A tryptophan, flanked by a methionine and a leucine on one strand, marks this binding site on the target, a domain of the human E3 SUMO-protein ligase RanBP2. The binder is a 76-residue minibinder with a long opening loop followed by helices. All structures and outcomes here are computed, and no experiment backs them.

Target sequence: GPGSHFEPVVQMPEKVELVTGEEDEKVLYSQRVKLFRFDAEVSQWKERGLGNLKILKNEVNGKLRMLMRREQVLKVCANHWITTTMNLKPLSGSDRAWMWLASDFSDGDAKLEQLAAKFKTPELAEEFKQKFEECQRLLLD

Starting binder: DDDDDDEFYNNDADFFANAFSPKEIIKALIELIIEVLEQIEEAGGDEKAAAKKIETIKKLIEFIQILLAQMAEEEQ

Co-folded model of the target and the binder:
């Protein structure tokens, strides 16, 4: 069917990262962050990785997602849609971190995760918040 | 660059656990259930994969019911 075959473009070999699902996506935002995930069993934030947190727009269907790969091993450590109901909350005691809830499928299966990103400066954190809210407005249009 | 990265990322104020409210968690759980349902629809008849995802949905609904009961008790 057409859903499984859209372009006759030749596939690159498996070990080349050209087939990551990002081929039809535009990078709207990219910033190096430290990502944390809240571990409810021990009530602690645990580090998930260091790398570029991206906001990607699918130019075919208009969907927006956040994607992050750990920069050393390139494994996906955040992967979830952006929705209009998501809300960035500040973390007490930090002027450069945001936390949010997401249905994250970085491990394959979708799981509810409480995520946080720490930015190098408060200005970088504010730029993320502004871009994120801009993206939410795009979804409402 | 390494010392710059380590210093500012590791020199955190304590992240106080900022629990999301039960209402916020329920909204997120509903969105997760919808995502799982879409994955079942896209899988196109793989009965084992669908059964596993249905079990996941059942557990998510049970958790929502617990949160709703807790909210009802606190409104007295």
């Amino acid at each position: 069917g057409p859903g499984s075959h859209f372009e006759p473009v030749v596939q690159m070999p498996e070990k080349v990262e050209l087939v990551t699902g990002e081929e039809d996506e535009k990078v709207l935002y990219s910033q190096r962050v430290k990502l944390f995930r809240f571990d409810a069993e021990v009530s602690q934030w645990k580090e998930r990785g260091l790398g570029n947190l991206k906001i990607l727009k699918n130019e075919v269907n208009g969907k927006l997602r956040m994607l992050m790969r750990r920069e050393q091993v390139l494994k996906v450590c955040a992967n979830h849609w952006i929705t209009t109901t998501m809300n960035l909350k500040p973390l007490s005691g930090s002027d450069r971190a945001w936390m949010w809830l997401a249905s994250d499928f970085s491990d394959g299966d979708a799981k509810l995760e409480q995520l946080a990103a720490k930015f190098k400066t408060p200005e970088l954190a504010e730029e993320f918040k502004q871009k994120f809210e801009e993206c939410q407005r795009l979804l409402l249009d | 660059d390494d010392d710059d990265d380590d210093e500012f990322y590791n020199n955190d104020a304590d992240f106080f656990a900022n629990a999301f409210s039960p209402k916020e968690i329920i909204k997120a759980l509903i969105e997760l259930i919808i995502e799982v349902l879409e994955q079942i629809e896209e899988a196109g008849g793989d009965e084992k994969a669908a059964a596993k995802k249905i079990e996941t949905i059942k557990k998510l609904i049970e958790f929502i019911q617990i949160l709703l009961a807790q909210m009802a008790e606190e409104e007295q």

At the start, the binder's loop lays Phe20 against that tryptophan, target Trp100, while its first helix runs past target Leu101, Ser103 and Leu112. Each trial edits the baseline, the best design so far.

## Trial 1

If I introduce E42D, does binding go down? Prediction: no, it holds steady.

Neither glutamate nor the shorter aspartate makes a lasting target contact from this position in the first helix. Binder Asp14 gains a salt bridge to target Lys118, to no evident benefit. The baseline stays.

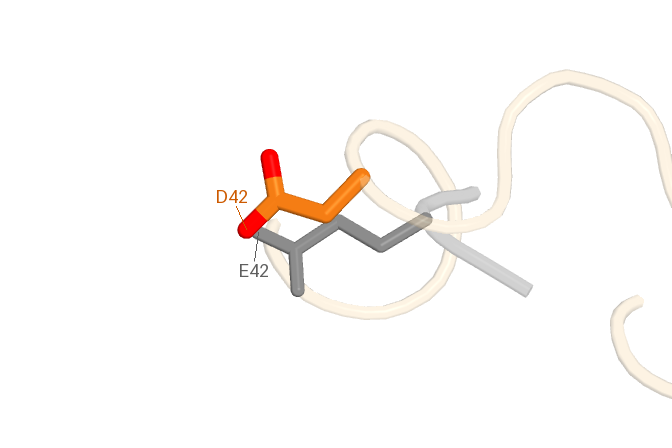
E42D, with the old side chain gray and the new one orange; target residues, blue in these close-ups, are too distant to appear. Dashes in these pictures mark polar contacts in a single prediction; some don't hold up in repeat predictions, and the text doesn't count them.

## Trial 2

Does the A13S+F16L+F20M+K53E variant bind more tightly than the baseline? Prediction: no, less tightly.

The variant cannot be placed reliably on the target and is dropped. Binder Ala13, Phe16 and Lys53 make little or no contact in the baseline, whereas Phe20 rests against target Lys89, Met99, Trp100, Leu101 and Gln114. Losing that ring is the likeliest cause, though this trial cannot separate the edits.

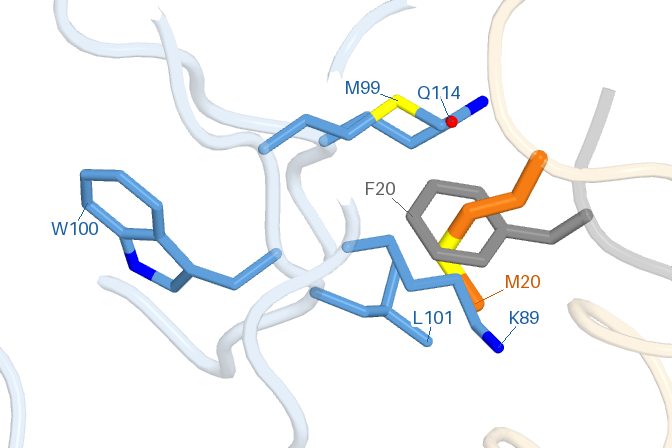
F20M with target Lys89, Met99, Trp100, Leu101 and Gln114.

## Trial 3

Does the D5W variant hold on to the target more tightly? Prediction: seemingly not; its grip stays similar.

Binder Asp5, in the loop, has no stable partner, while tryptophan reaches target Val33, Lys34 and Lys118 through Lys120. However, binder Phe15 leaves target Trp45 and binder Asn18 leaves target Met99, so gains and losses may cancel. The edit is not kept.

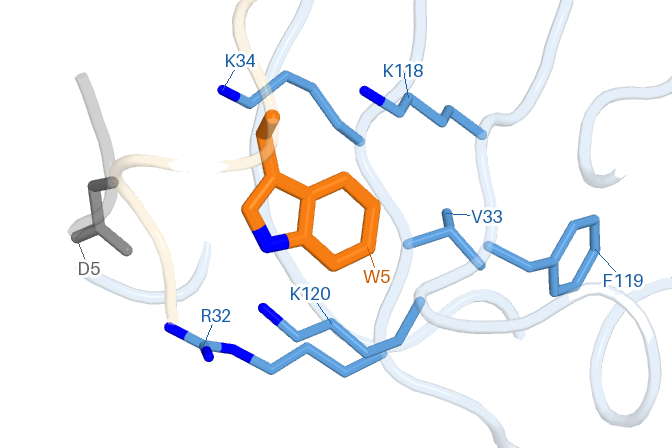
D5W near target Val33, Lys34 and Lys118 through Lys120, with the old binder laid onto the new pose.

## Trial 4

What does F20L do to complex formation? Prediction: complex formation is disfavoured.

Replacing this loop ring alone leaves no dependable pose. Leucine, like methionine, is hydrophobic, so the patch around target Met99, Trp100 and Leu101 appears to need more than that, probably a broad, flat aromatic face. Phe20 stays.

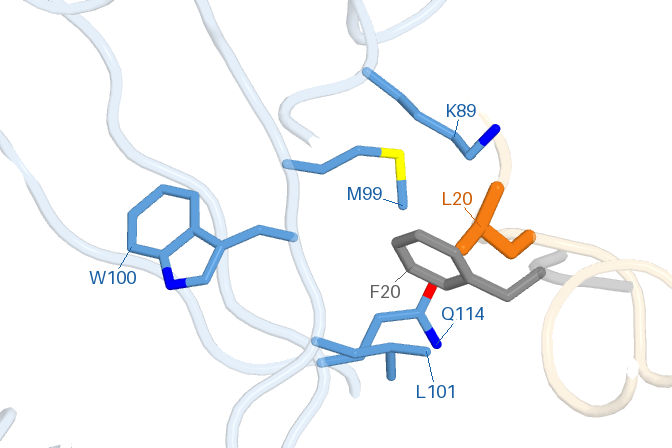
F20L with target Lys89, Met99, Trp100, Leu101 and Gln114.

## Trial 5

Which direction does binding move with F16L+A19I+E31R+K53E? Prediction: nowhere; it stays flat.

In the loop, Leu16 only grazes target Trp45, as phenylalanine does, and Ile19 finds target Phe38. On the helices, Arg31 keeps a hydrogen bond to target Thr85, using its backbone, while Glu53 contacts nothing consistently. The binder shifts and loses its hold on target Trp81, and the baseline is unchanged.

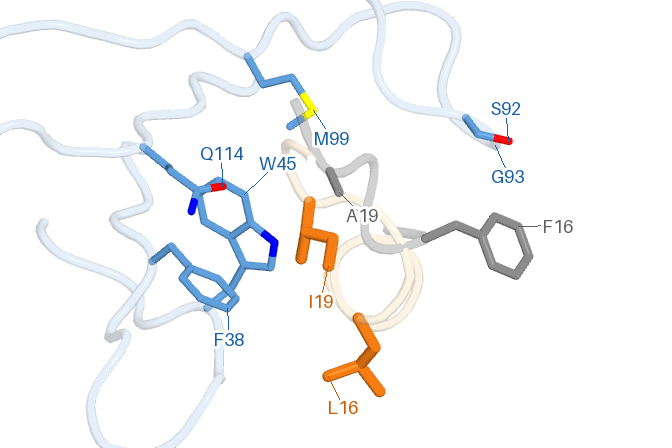
A19I and F16L near target Phe38, Trp45, Ser92 and Met99.

## Trial 6

If the E35D variant were made, would it lose grip on the target? Prediction: no, its grip would tighten greatly.

Glu35, in the first helix, hydrogen-bonds to target Trp81. Aspartate, one carbon shorter, bonds to target Ser103 instead, and binder Gln39 gains hydrogen bonds to the backbone of target Gly108 and Ala110. The shorter reach probably lets the helix settle against that target loop. This becomes the baseline.

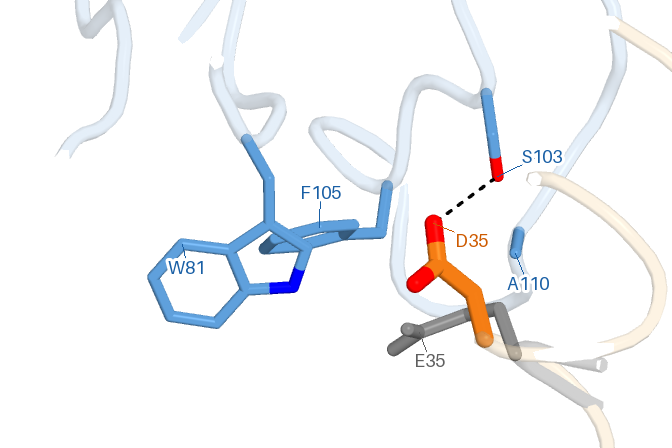
E35D with target Trp81, Ser103, Phe105 and Ala110.

## Trial 7

If I introduce N10D+F16V+L29M+E38K, does binding go down? Prediction: yes, it drops sharply.

In the first helix, Lys38 forfeits glutamate's salt bridge to target Lys63, while Met29 preserves the contact with target Leu112. In the loop, Val16 leaves target Ser92 and Asp10 just brushes target Lys118. The charge reversal is a plausible culprit, but the pose also moves and no edit is isolated. All are discarded.

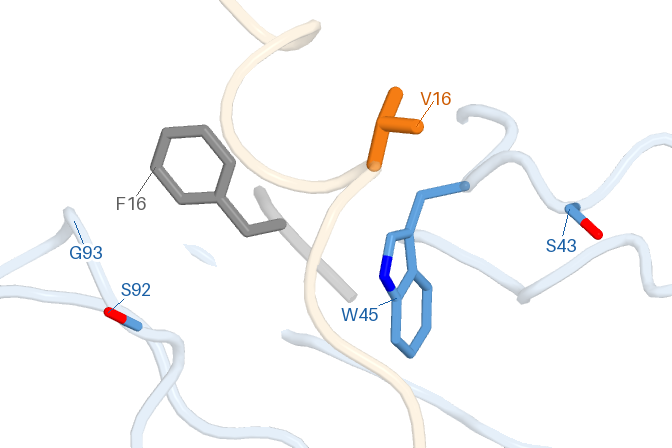
F16V near target Ser43, Trp45, Ser92 and Gly93.

## Trial 8

Does the N11T+F15Y+I25Y+E31N variant bind more tightly than the baseline? Prediction: no, about as tightly.

In the loop, Tyr15 gives up phenylalanine's packing against target Phe36, Trp45 and Leu91, and Thr11 has no partner. In the helix, Tyr25 covers target Leu101 and Leu112 and hydrogen-bonds to Gln114, while Asn31 bonds to target Thr83 and Thr85. The helix's gains may offset the loop's losses. The baseline stands.

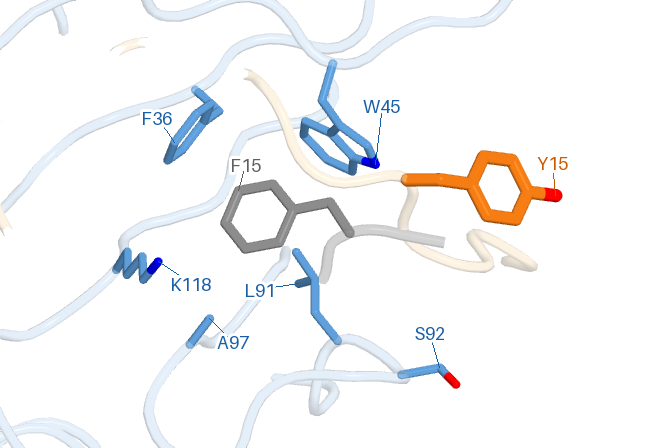
F15Y with target Phe36, Trp45, Leu91, Ser92 and Ala97.

## Trial 9

Does the V36R variant hold on more tightly? Prediction: seemingly not; its grip loosens.

Val36, in the first helix, sits at the edge of target Ala110, and arginine finds no partner. Nearby, binder Leu32 loses target Ala110 and binder Glu31 loses target Thr83. The long, charged side chain may disturb the helix's seating, so valine stays.

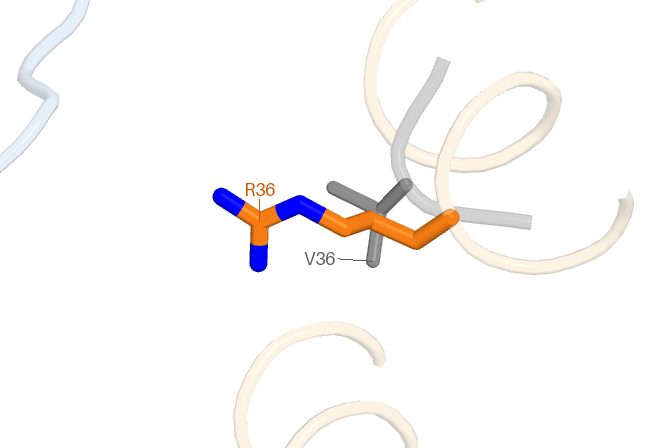
V36R, with the old binder laid onto the new pose and no target residue near enough to draw.

## Trial 10

What does L32Y do to complex formation? Prediction: complex formation is disfavoured.

From the first helix, Leu32 nestles among target Ser103, Ala110, Lys111 and Leu112. Tyrosine keeps only Ser103, hydrogen-bonding to it, while binder Asp35 loses its own bond to that serine. The ring seems too bulky here, and its hydroxyl may displace a useful partner. Leucine is retained.

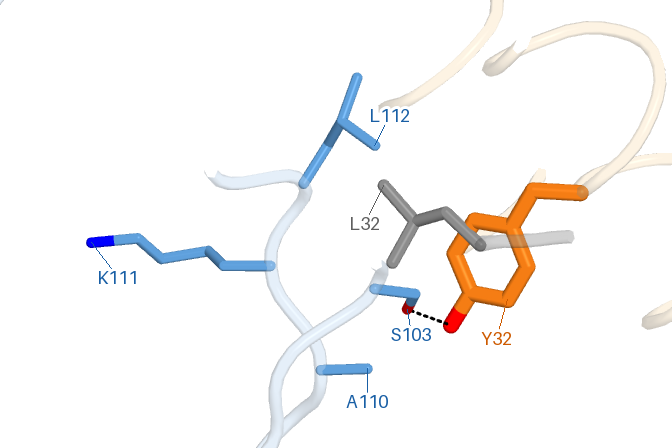
L32Y with target Ser103, Ala110, Lys111 and Leu112.

## Trial 11

Which direction does binding move with E31Q? Prediction: upward.

Glu31, in the first helix, lies against target Thr83 and hydrogen-bonds to Thr85. Glutamine keeps the packing but loses the bond, so the contacts do not explain the gain. Perhaps a neutral amide is cheaper than a carboxylate to bury partly beside these threonines. E31Q joins the baseline.

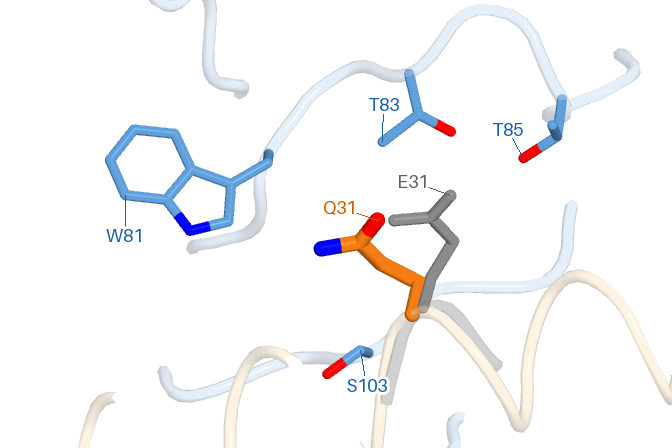
E31Q with target Trp81, Thr83, Thr85 and Ser103.

## Trial 12

If the D14E variant were made, would it lose grip? Prediction: no, its grip stays about the same.

Both acids form a salt bridge from the loop to target Lys118. The longer glutamate also hydrogen-bonds to target Ser94, but an exposed bond competes with water and may add little. The edit is not kept.

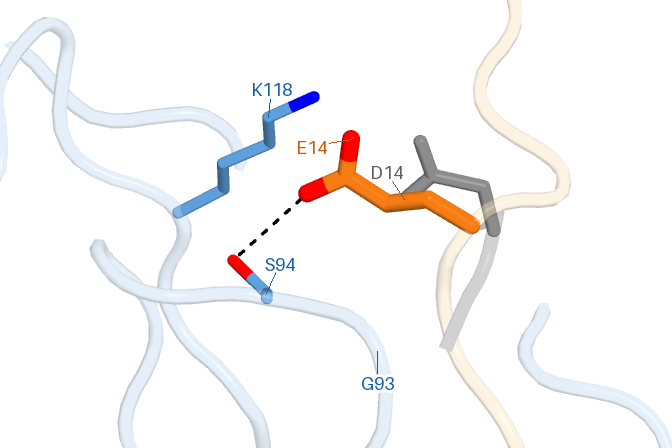
D14E with target Gly93, Ser94 and Lys118.

## Trial 13

If I introduce F8V+Y9H+A28S+L32M, does binding go down? Prediction: yes, it falls steeply.

In the loop, Phe8 lies against target Val33, Leu50, Phe119 and Lys120, and Tyr9 against target Arg32 and Leu50. Neither replacement keeps any of this, and the binder shifts. In the helix, Ser28 and Met32 stay in contact around target Leu112. Losing both rings may release the loop, though the helix edits could contribute. The baseline stays.

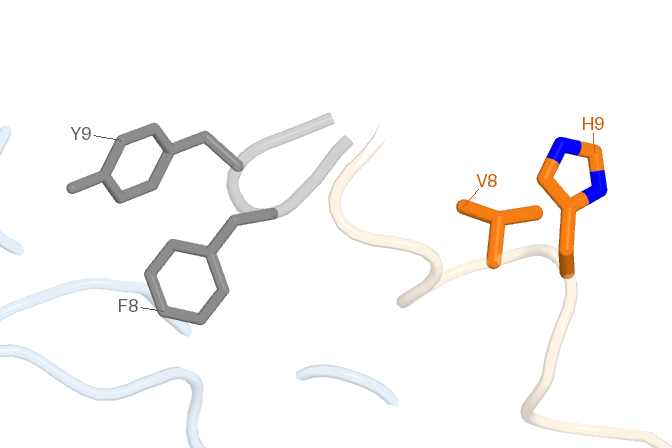
F8V and Y9H, with the old binder laid onto the new pose and no target residue near enough to draw.

## Trial 14

Does the F8R variant bind more tightly than the baseline? Prediction: no, about as tightly.

Arginine also loses all of Phe8's contacts, but binder Tyr9 remains and adds packing against target Lys34. The ring at position 8 thus seems dispensable by itself, perhaps because its neighbour holds the loop. The edit is not adopted.

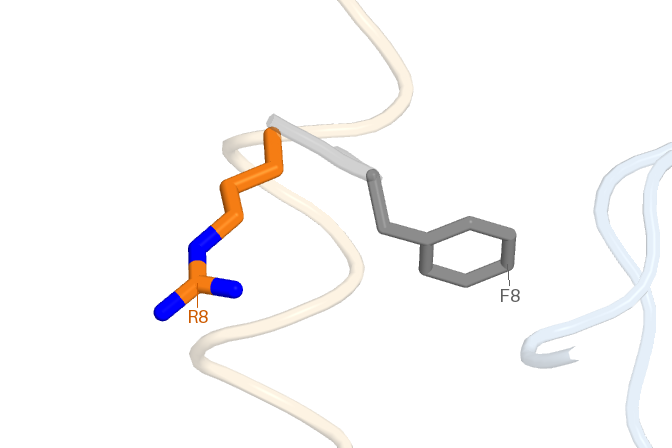
F8R, with the old binder laid onto the new pose and no target residue in range.

## Trial 15

Does the A50V variant hold on more tightly? Prediction: seemingly not; its grip stays similar.

Position 50 is in the second helix, where neither alanine nor the branched valine engages the target. Alanine stays.

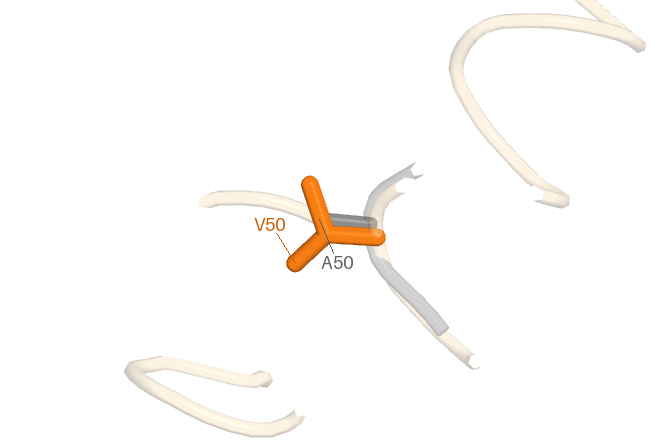
A50V, with no target residue near enough to draw.

## Trial 16

What does N11R+A19F+K27A+L60A do to complex formation? Prediction: complex formation is favoured.

In the loop, Arg11 hydrogen-bonds to target Ser92, where asparagine makes only glancing contacts elsewhere. Phe19 trades a backbone bond to target Lys89 for packing on Met99, a good partner for an aromatic ring. On the helices, Ala27 still meets target Thr85, and position 60 remains out of contact. The pose shifts, bringing binder Phe8 onto target Phe36 and Leu91. No single edit can be credited, and all four enter the baseline.

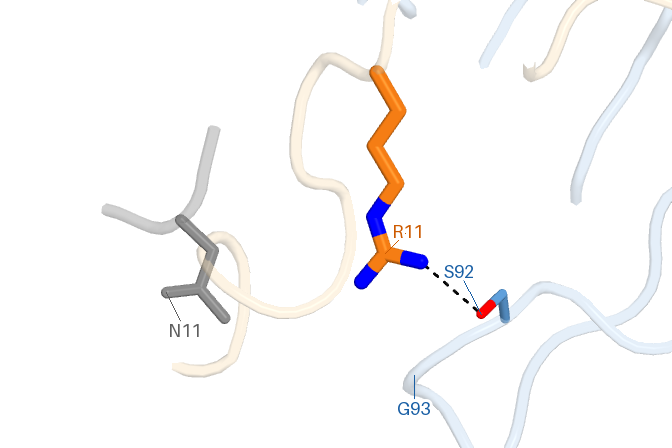
N11R with target Ser92 and Gly93, the old binder laid onto the new pose.

## Trial 17

Which direction does binding move with A50V on this baseline? Prediction: nowhere; it stays flat.

Even in the shifted pose, neither side chain at this second-helix position engages the target. The edit is left out.

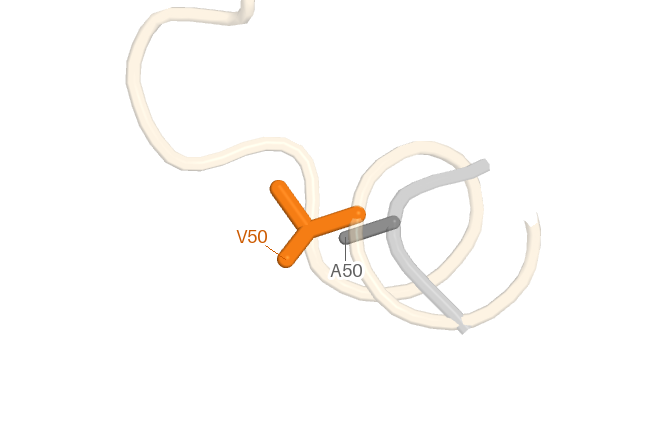
A50V, with no target residue in range.

## What the target wants

The best design is that of trial 16, carrying N11R+A19F+K27A+E31Q+E35D+L60A. Its modelled interface is confident, and it is predicted to bind far better than the start.

Final binder: DDDDDDEFYNRDADFFANFFSPKEIIAALIQLIIDVLEQIEEAGGDEKAAAKKIETIKKAIEFIQILLAQMAEEEQ

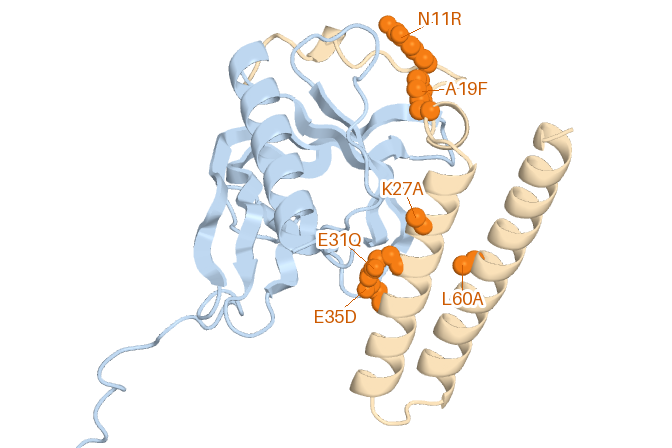
The whole final complex, with the target pale blue, the binder pale orange and side chains that differ from the start as orange spheres.

The predictions favour phenylalanine at binder position 20, against target Met99, Trp100 and Leu101. Along the first helix, they favour leucine at 32 beside target Ala110, neutral glutamine at 31 against target Thr83, and a short aspartate at 35 bonding to target Ser103, with binder Gln39 reaching the backbone of target Gly108 and Ala110. Binder Arg11 and Phe19 have support only as part of a group.

They argue against leucine at binder position 20, tyrosine at 32 and arginine at 36 and, less certainly, against reversing the charge at 38 or removing the rings at 8 and 9 together. Extra contacts from positions 5 and 14, or conservative swaps at 42 and 50, bring no predicted gain.